Reading the interface of a helical minibinder

The target is a peptidase A2 domain-containing protein from Trichonephila inaurata madagascariensis, and the sequence shown may be just one domain of it. The binding site is mostly helical, with a few loop residues, and mixes charged and hydrophobic side chains.

Target sequence: MAFLLSKKKKDLIELAEELGLIVEAGFTKPKLKDLIVKSPNYVEEDVKVMFDSIVKDRISTEEKAEKLRREEREYKLEKLRKQAEKNTNTMNNSENVQTPKLIHETFHV

Starting binder, 94 residues: NKFLIAIVKIQMIILEIFHSSVMSEINRPILAVIAALAAAADGDEEEKEELESRLRSLTRIHMAPRRDYVLAKRALKKRLRDLEEEERREERRQ

Computed backbone of the complex, before any changes:
Amino acid sequence: MAFLLSKKKKDLIELAEELGLIVEAGFTKPKLKDLIVKSPNYVEEDVKVMFDSIVKDRISTEEKAEKLRREEREYKLEKLRKQAEKNTNTMNNSENVQTPKLIHETFHV
Amino acid sequence: NKFLIAIVKIQMIILEIFHSSVMSEINRPILAVIAALAAAADGDEEEKEELESRLRSLTRIHMAPRRDYVLAKRALKKRLRDLEEEERREERRQ
């Protein structure tokens, strides 16, 4: 009973669906809890094991998704930094060999 | 990892078939008690109460196999997601 408190609504919806119960749009968390507990084959210890698995899977998925987003952002920024560094080195080599100092010296007006 | 993904998908199909078979076996006595309740004479409250008590006991038997199925299905789904994510990461490296 207490294990159904303080949990996200979507966890309760998923539990009800795994139990084969009909969930309607607009059910509140208290209504979902009543639906689950009042089901005719309700066995608290078995339902608790299922619910704990649902909650743990959601938390694990959210942590992986956040880590992946951070890693992809870091990779993209590193790729852009390497491309910018490559462009700067090519520009500097060309300017040092051909004309970059003349432009620099000529006009700062 | 494509081979492992296919194996997990097959395991999920086998799990569905196994669960359906288990539930069919559990439902058989439940349906028999429901039929007996429908056939029970009006006024034989002792027989009806005994049959209703039996039905409650048989109905609770469903929860343990359902628990096992839910946990197994979730474990296979998690393994499938992890393998598909690893396959996508390998494709990005190529």
């Amino acid at each position: 009973m207490a294990f159904l408190l303080s949990k996200k609504k979507k966890d309760l919806i998923e539990l009800a669906e795994e139990l084969g119960l009909i969930v309607e749009a607009g059910f509140t968390k208290p209504k979902l809890k009543d639906l689950i507990v009042k089901s005719p084959n309700y066995v608290e210890e078995d339902v608790k094991v299922m619910f704990d698995s649902i909650v743990k899977d959601r938390i694990s998925t959210e942590e992986k998704a956040e880590k992946l987003r951070r890693e992809e952002r870091e990779y993209k920024l590193e790729k852009l930094r390497k491309q910018a560094e490559k462009n700067t080195n090519t520009m500097n080599n060309s300017e040092n060999v051909q004309t970059p100092k003349l432009i620099h010296e000529t006009f700062h007006v | 990892n494509k081979f492992l993904i296919a194996i997990v998908k097959i395991q999920m199909i086998i799990l569905e078939i196994f669960h359906s078979s288990v539930m069919s076996e559990i439902n058989r006595p439940i349906l028999a008690v429901i039929a007996a309740l429908a056939a029970a004479a009006d006024g034989d409250e002792e027989e009806k109460e005994e049959l209703e008590s039996r039905l409650r006991s048989l109905t609770r038997i469903h929860m343990a196999p359902r628990r096992d199925y839910v946990l197994a299905k979730r474990a296979l789904k998690k393994r499938l997601r992890d393998l598909e994510e690893e396959e996508r990461r390998e494709e990005r490296r190529q």

Nothing here was tested in an assay: all structures and effects on binding are computed. Each mutant is built on the current lead, the best design so far, and compared with it. Mutations are always in the binder, and lie in its second helix unless placed elsewhere.

Q: How should Arg60Tyr/Leu71Ser rank against the starting design in predicted binding?

A: Far below it. In the starting binder, Arg60 rests against target Val43 and Leu71 against target Val49. The mutant cannot be placed reliably, so its contacts are unknown. A small, polar serine plausibly covers valine poorly, but either mutation could be responsible.

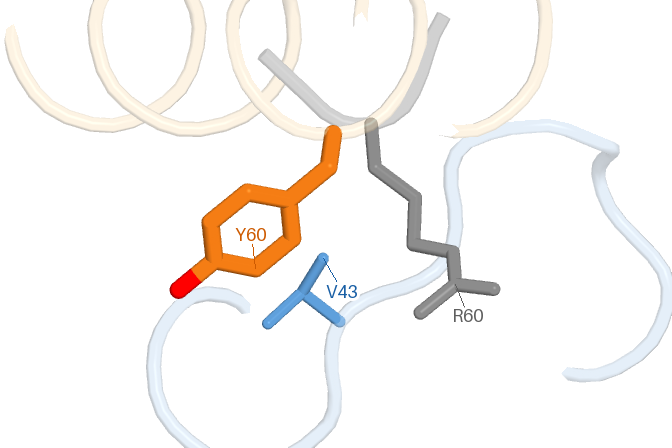
Arg60Tyr laid onto the earlier pose near target Val43, with the old side chain gray, the new one orange and target residues blue. Dashes in these pictures mark polar contacts in a single prediction; the text counts only contacts that most of the models share.

Q: Is predicted binding impaired by Thr59Val/Arg67His/Arg92Met?

A: Yes, severely. Before mutation, Thr59 touches target Asn41, Arg92 has no steady partner, and Arg67 lies across target Asp46, Val49 and Met50, forming a salt bridge with the aspartate. Histidine is shorter and mostly uncharged, but with no trustworthy pose for the mutant, blaming it remains a guess.

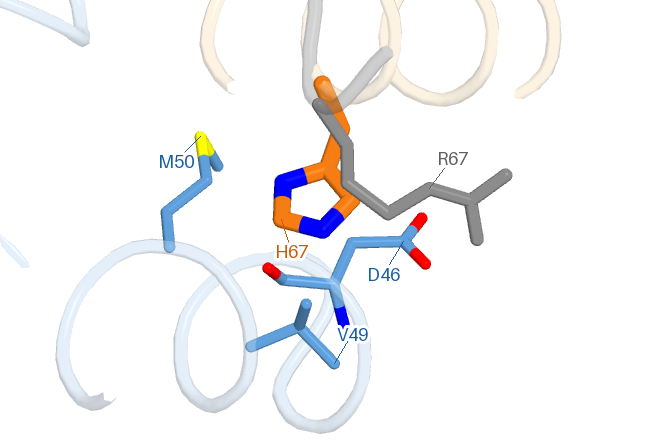
Arg67His laid onto the earlier pose near target Asp46, Val49 and Met50.

Q: Do the predictions argue for avoiding Lys73Arg/Lys78Arg?

A: No, the pair boosts predicted binding and becomes the current lead. Lys73 has no steady contact, whereas Arg73 forms a salt bridge with target Glu18. Lys78 sits near the like charge of target Lys64, whereas Arg78 lies against target Asp57 and pairs with its charge. Arginine's longer reach and broad guanidinium group probably suit these carboxylates, even though binder Arg81 now approaches target Lys64.

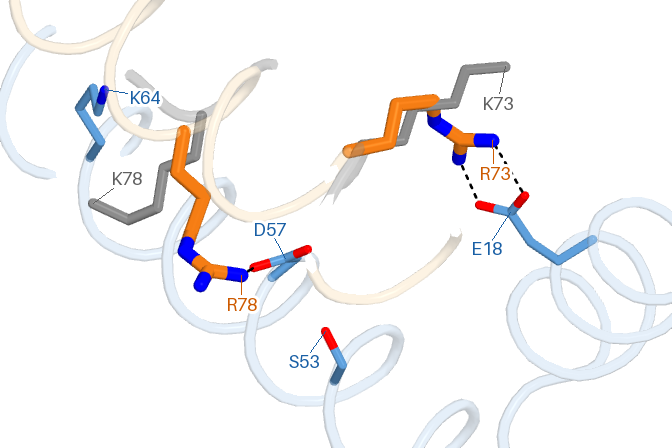
Lys73Arg and Lys78Arg with target Glu18, Ser53, Asp57 and Lys64.

Q: In deciding what to keep, should we expect Arg56Asn/Thr59Ile/Arg67Leu to bind worse than the current lead?

A: Yes, it is predicted to bind worse. Position 56 stays out of contact, and Ile59 settles against target Pro40, which threonine only grazes. Leu67 covers target Asp46, Val49 and Met50 but gives up the salt bridge, while binder Met63 loses target Asn41. Either loss might outweigh the added packing.

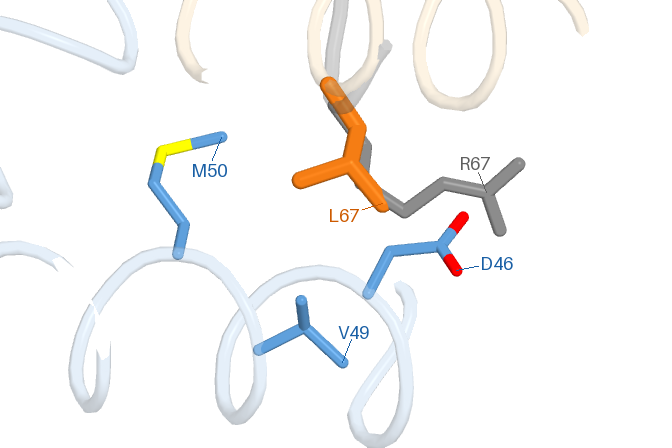
Arg67Leu with target Asp46, Val49 and Met50.

Q: Where does Arg66Tyr/Arg81Leu/Glu85Asp rank in modelled binding?

A: About level with the current lead. Tyr66 keeps arginine's hydrogen bond to the backbone of target Glu18, and leans on target Glu18 and Met50 instead of Leu19. Leu81 removes a positive charge near target Lys64, but the shorter Asp85 loses glutamate's salt bridge to that lysine. These effects may cancel.

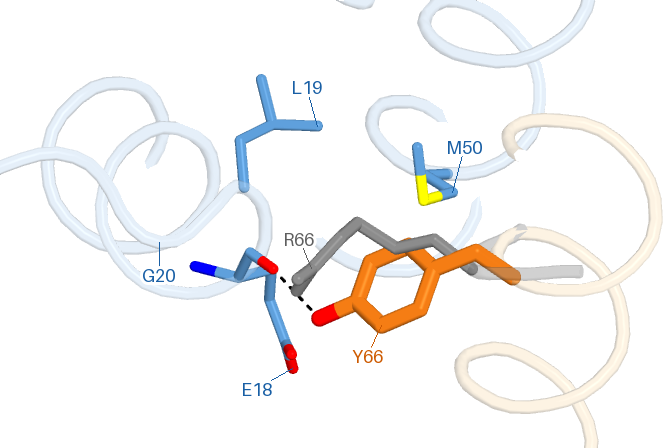
Arg66Tyr with target Glu18, Leu19, Gly20 and Met50.

Q: Does Ala64Ser/Arg67Leu impair binding in the model?

A: Yes, predicted binding weakens. Binder Ala64 brushes target Asp46, while serine makes no steady contact. Leu67 again adds contact with target Val49 and loses the Asp46 salt bridge, and binder Met63 again leaves target Asn41. The repetition suggests that leucine is costly in this lead, though it is not tested alone.

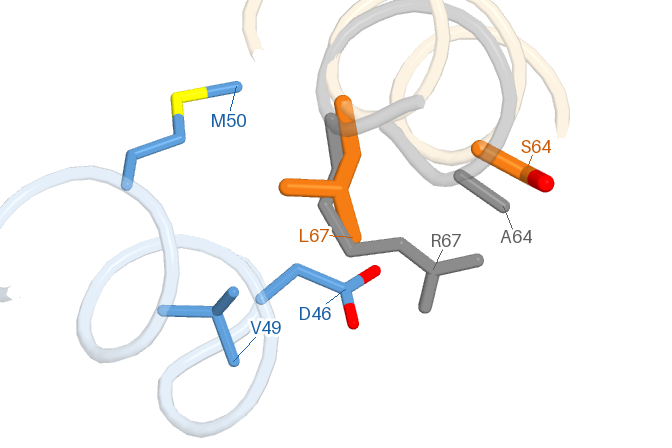
Arg67Leu and Ala64Ser with target Asp46, Val49 and Met50.

Q: Should Leu71Trp/Arg78Lys/Asp82Glu be avoided, judging by the predictions?

A: Yes, predicted binding drops sharply, and no dependable pose emerges. In the current lead, Leu71 meets target Val49, while Arg78 and Asp82 form salt bridges with target Asp57 and Lys64, respectively. Tryptophan may be too bulky, and lysine undoes part of the earlier gain, but the causes cannot be separated.

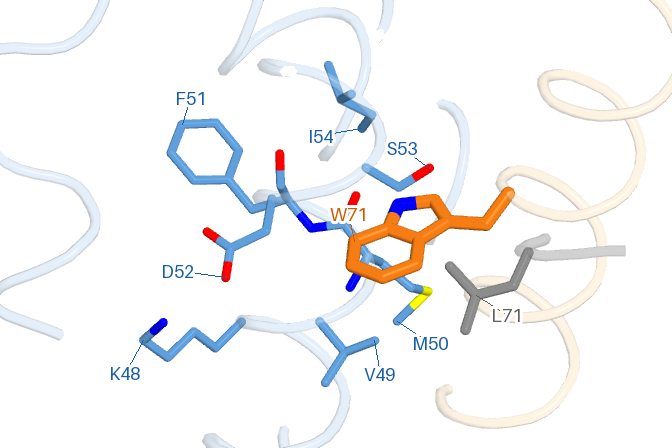
Leu71Trp laid onto the earlier pose near target Val49, Met50, Asp52 and Ser53.

Q: Is Ala32Glu/Thr59Tyr expected to bind worse than the current lead?

A: No, the prediction is about the same. Position 32, in the first helix, has no steady target contact either way. Tyr59 lies against target loop residues Pro40 and Asn41, which threonine scarcely reaches, while binder Met63 loses target Val47. Aromatic rings often pack well against proline, but no net gain appears here.

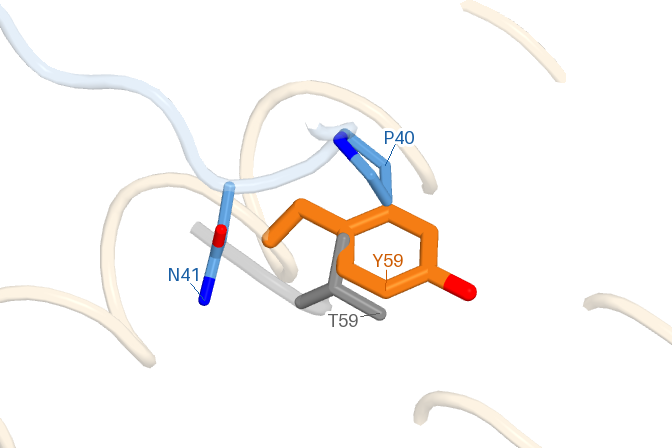
Thr59Tyr with target Pro40 and Asn41.

Q: How should Thr59Tyr/Arg81Leu/Glu85Ile rank in predicted binding?

A: Above the current lead, which it replaces. Tyr59 again covers target Pro40 and Asn41. Leu81 removes the like charge near target Lys64, and Ile85 keeps glutamate's packing against that lysine without its salt bridge. Binder Arg92 also reaches target Tyr75. Lysine's hydrocarbon stem can suit nonpolar neighbors. Since Tyr59 and Leu81 each appear in neutral mutants, Ile85 or the combination may make the difference.

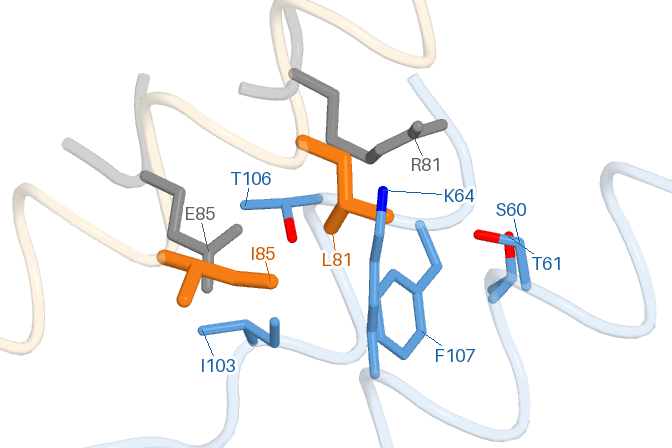
Arg81Leu and Glu85Ile with target Ser60, Thr61 and Lys64.

Q: Is modelled binding impaired by His62Gln/Arg67Leu/Arg88Tyr?

A: Not at all; it is enhanced, and this becomes the current lead. His62 and Arg88 have no steady partners, but Gln62 hydrogen-bonds to target Asn41, and Tyr88 rests on target Leu68 while its hydroxyl can account for a new hydrogen bond to target Glu72. Leu67 retains packing on target Asp46 and Met50 without the salt bridge. Given leucine's earlier showings, the gain more likely comes from the other mutations.

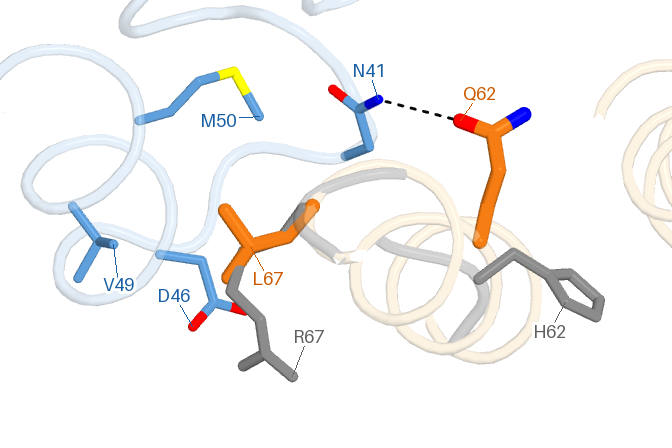
Arg67Leu and His62Gln with target Asn41, Asp46, Val49 and Met50.

Q: Is Lys2Glu/Ile34Leu a pair to avoid on predicted binding?

A: Not necessarily; it is neutral. Both positions lie in the first helix and make no steady target contact before or after, which probably explains why even a charge reversal goes unnoticed.

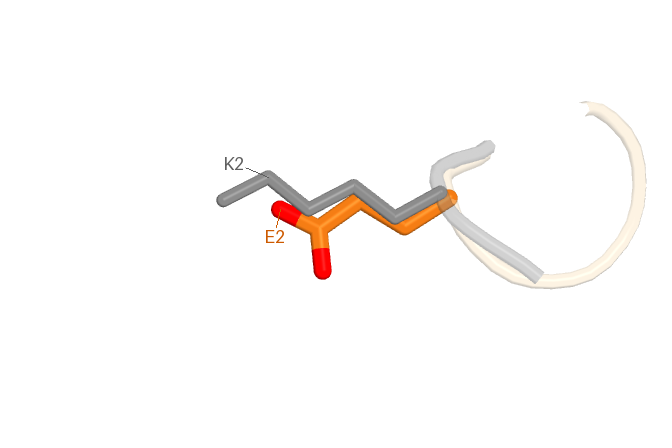
Lys2Glu, with no target residue close enough to draw.

Q: When choosing designs to keep, should we expect weaker binding from Ser24Ala/Ala40Leu/Ile61Thr?

A: No, about the same is predicted. Position 24 is in the first helix, 40 in a loop and 61 in the second helix, and none engages the target in either form. Binder Met63 regains target Val47 without evident benefit.

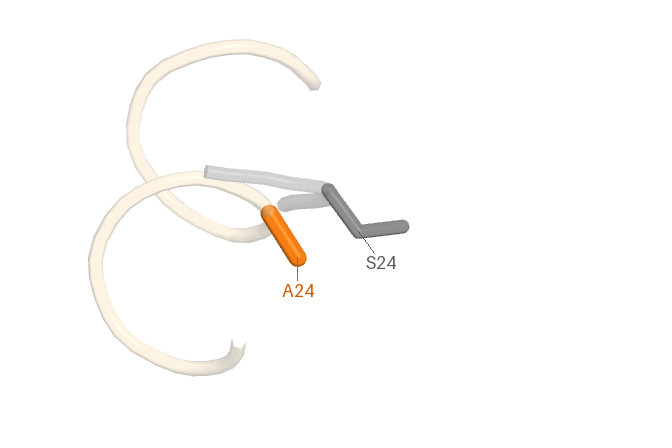
Ser24Ala, with no target residue close enough to draw.

Q: Where should Leu67Ala/Arg73Gln/Arg92Met rank in computed binding?

A: Far below the current lead. Ala67 still touches target Asp46 and Met50, and Met92 keeps arginine's contact with target Tyr75, adding a backbone hydrogen bond there and packing on target Glu72. Uncharged Gln73, however, loses the salt bridge and hardly reaches target Glu18, and binder Gln62 loses its bond to target Asn41. The missing salt bridge is a likely cause, though alanine's small size may contribute.

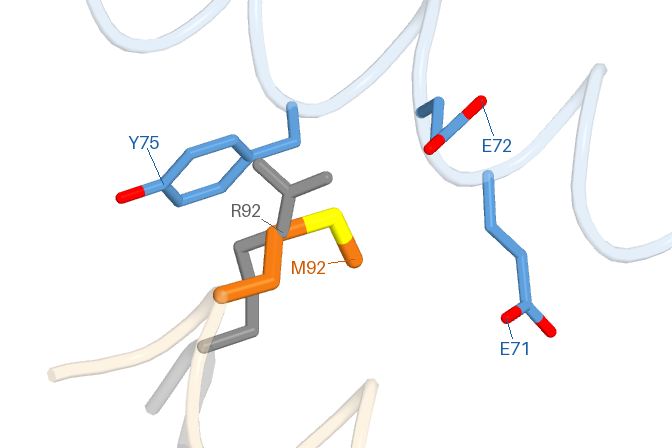
Arg92Met with target Glu71, Glu72 and Tyr75.

Q: Does Arg66Glu/Arg73Glu/Arg92His impair predicted binding?

A: Yes, greatly. In the current lead, Arg66 bonds to the backbone of target Glu18 and Arg73 pairs with its side chain. The mutant loses both interactions and sets negative charges beside that glutamate, so repulsion is the natural inference. His92 also keeps only a glancing contact with target Tyr75.

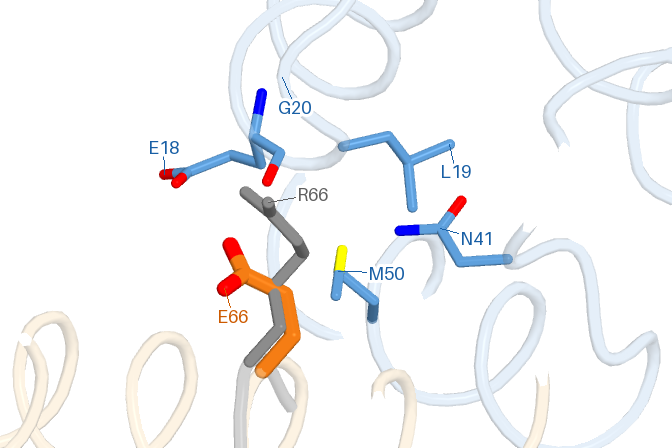
Arg66Glu with target Glu18, Leu19, Gly20, Asn41 and Met50.

Q: Do the predictions advise against Leu71Glu/Arg78Gln/Asp82His?

A: Yes, modelled binding drops. Glu71 trades packing on target Val49 for a hydrogen bond to target Ser53. Gln78 replaces the salt bridge with hydrogen bonds to target Asp57, Ser60, Thr61 and Lys64. His82 loses aspartate's pairing with target Lys64, and binder Arg74 loses target Glu14. The new hydrogen bonds apparently fail to repay the lost packing and charge pairs.

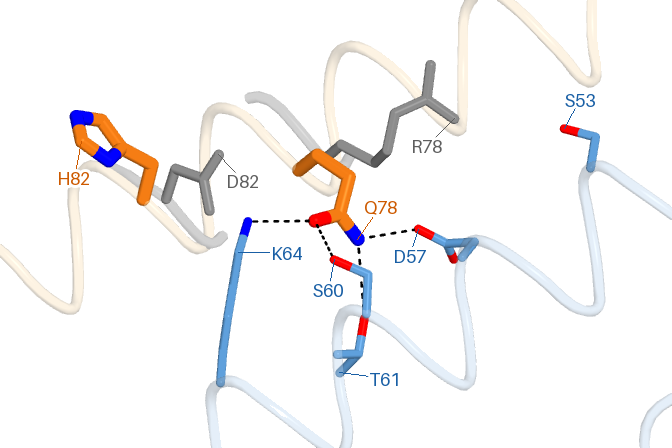
Arg78Gln and Asp82His with target Ser53, Asp57, Ser60, Thr61 and Lys64.

Q: Should we expect Arg66Leu/Arg78Gln/Tyr88Ser to bind worse than the current lead?

A: No, it is predicted to bind about as well. Leu66 keeps target Leu19 but loses the backbone hydrogen bond, and Ser88 gives up target Leu68 and Glu72. Gln78 stays against target Asp57 and hydrogen-bonds to target Ser60, Thr61 and Lys64, perhaps compensating. This points to positions 71 and 82 in the previous loss, and suggests that Tyr88 is dispensable here.

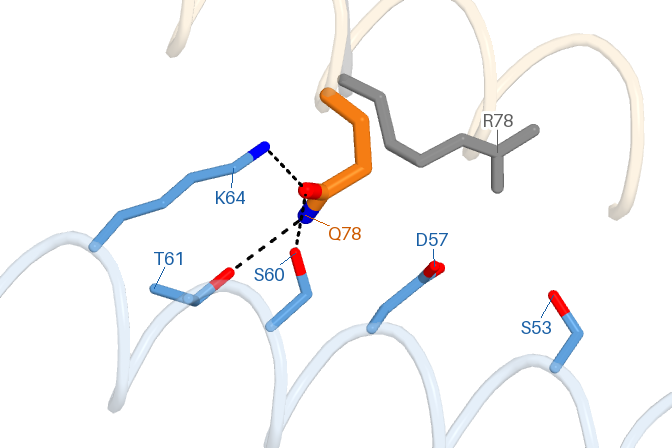
Arg78Gln with target Ser53, Asp57, Ser60, Thr61 and Lys64.

Q: How should Leu71Tyr/Arg73Gln/Asp82Glu rank in predicted binding?

A: Far below the current lead. Tyr71 still meets target Val49, and Glu82 preserves the salt bridge to target Lys64, but Gln73 again loses the charge pair with target Glu18. Binder Arg74 and Arg78 also lose packing on target Ile54 and Asp57, respectively. Position 73 is the recurring suspect, although the larger side chains at 71 and 82 may disturb the fit.

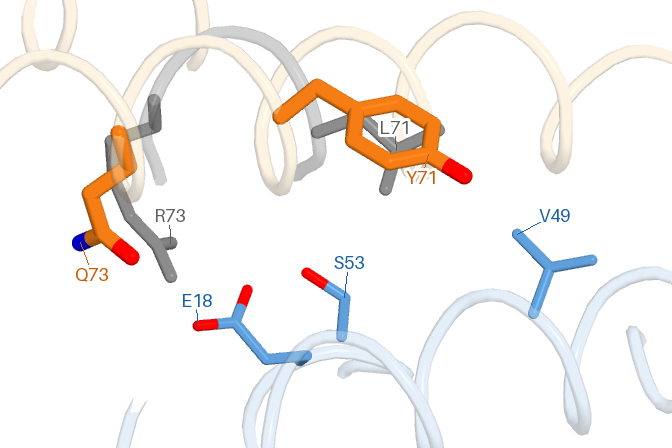
Leu71Tyr and Arg73Gln with target Glu18, Val49 and Ser53.

Q: Is computed binding impaired by Lys48Arg/Arg66Gln?

A: No, it is preserved. Position 48 stays clear of the target. Gln66 loses contact with target Leu19 but keeps the hydrogen bond to the backbone of target Glu18, so a positive charge at 66 appears unnecessary.

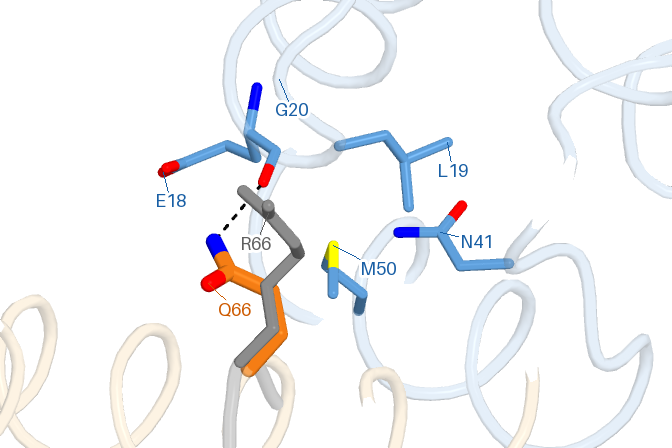
Arg66Gln with target Glu18, Leu19, Gly20, Asn41 and Met50.

Q: Should Glu16Gly/Ser24Ala/Leu67Arg be avoided?

A: Not necessarily; its predicted effect is neutral. Positions 16 and 24, in the first helix, remain out of contact. Arg67 packs against target Asp46 and Met50 as leucine does, and restores the salt bridge. The contacts do not explain why this brings no gain, but the bridge seems optional in this lead.

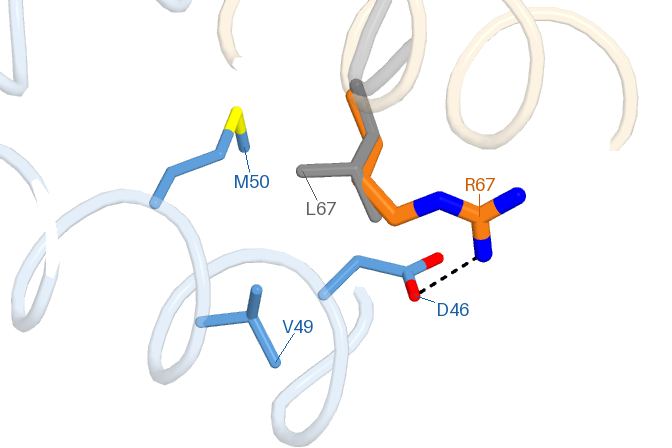
Leu67Arg with target Asp46, Val49 and Met50.

The best design overall carries Thr59Tyr/His62Gln/Arg67Leu/Lys73Arg/Lys78Arg/Arg81Leu/Glu85Ile/Arg88Tyr. It is predicted to bind far better than the starting design, with a confidently modelled interface.

Final binder: NKFLIAIVKIQMIILEIFHSSVMSEINRPILAVIAALAAAADGDEEEKEELESRLRSLYRIQMAPRLDYVLARRALKRRLLDLEIEEYREERRQ

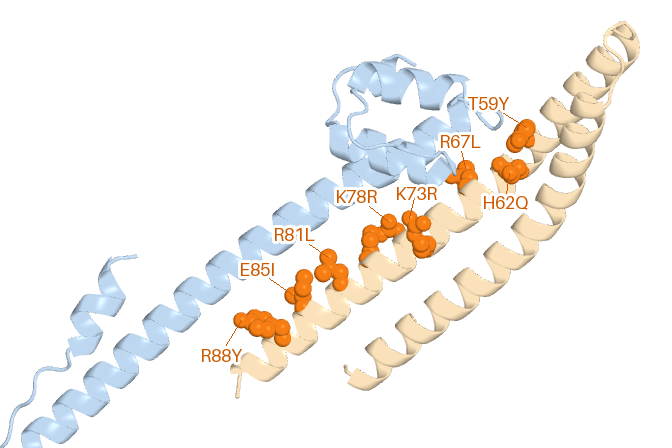
The whole final complex, with the target pale blue, the binder pale orange and side chains that differ from the start as orange spheres.

The predictions favor a binder whose second helix presents positive charge to the target's acidic patch. Arg73 pairs with target Glu18, and every mutant that replaces it fares far worse, though always alongside other mutations. Arg74, never varied, bridges target Glu14, Glu18 and Asp57. Position 78 suits arginine against target Asp57, with glutamine a possible substitute.

Around that patch, the predictions favor hydrophobic packing: binder Met63 on target Leu19 and Val43, Val70 and either Leu67 or Arg67 on target Met50, and Leu71 on target Val49. Near target Lys64, they favor binder Asp82 with nonpolar residues at 81 and 85. Binder Tyr59, Gln62 and Tyr88 extend the interface, though their individual value is unproven. Position 66 tolerates arginine, tyrosine, leucine or glutamine, and the first-helix mutations tried make little difference.

The predictions argue against acidic side chains beside target Glu18, against losing Arg73 and, more tentatively, against replacing Leu71 or Asp82, since every mutant that alters either is predicted to bind worse.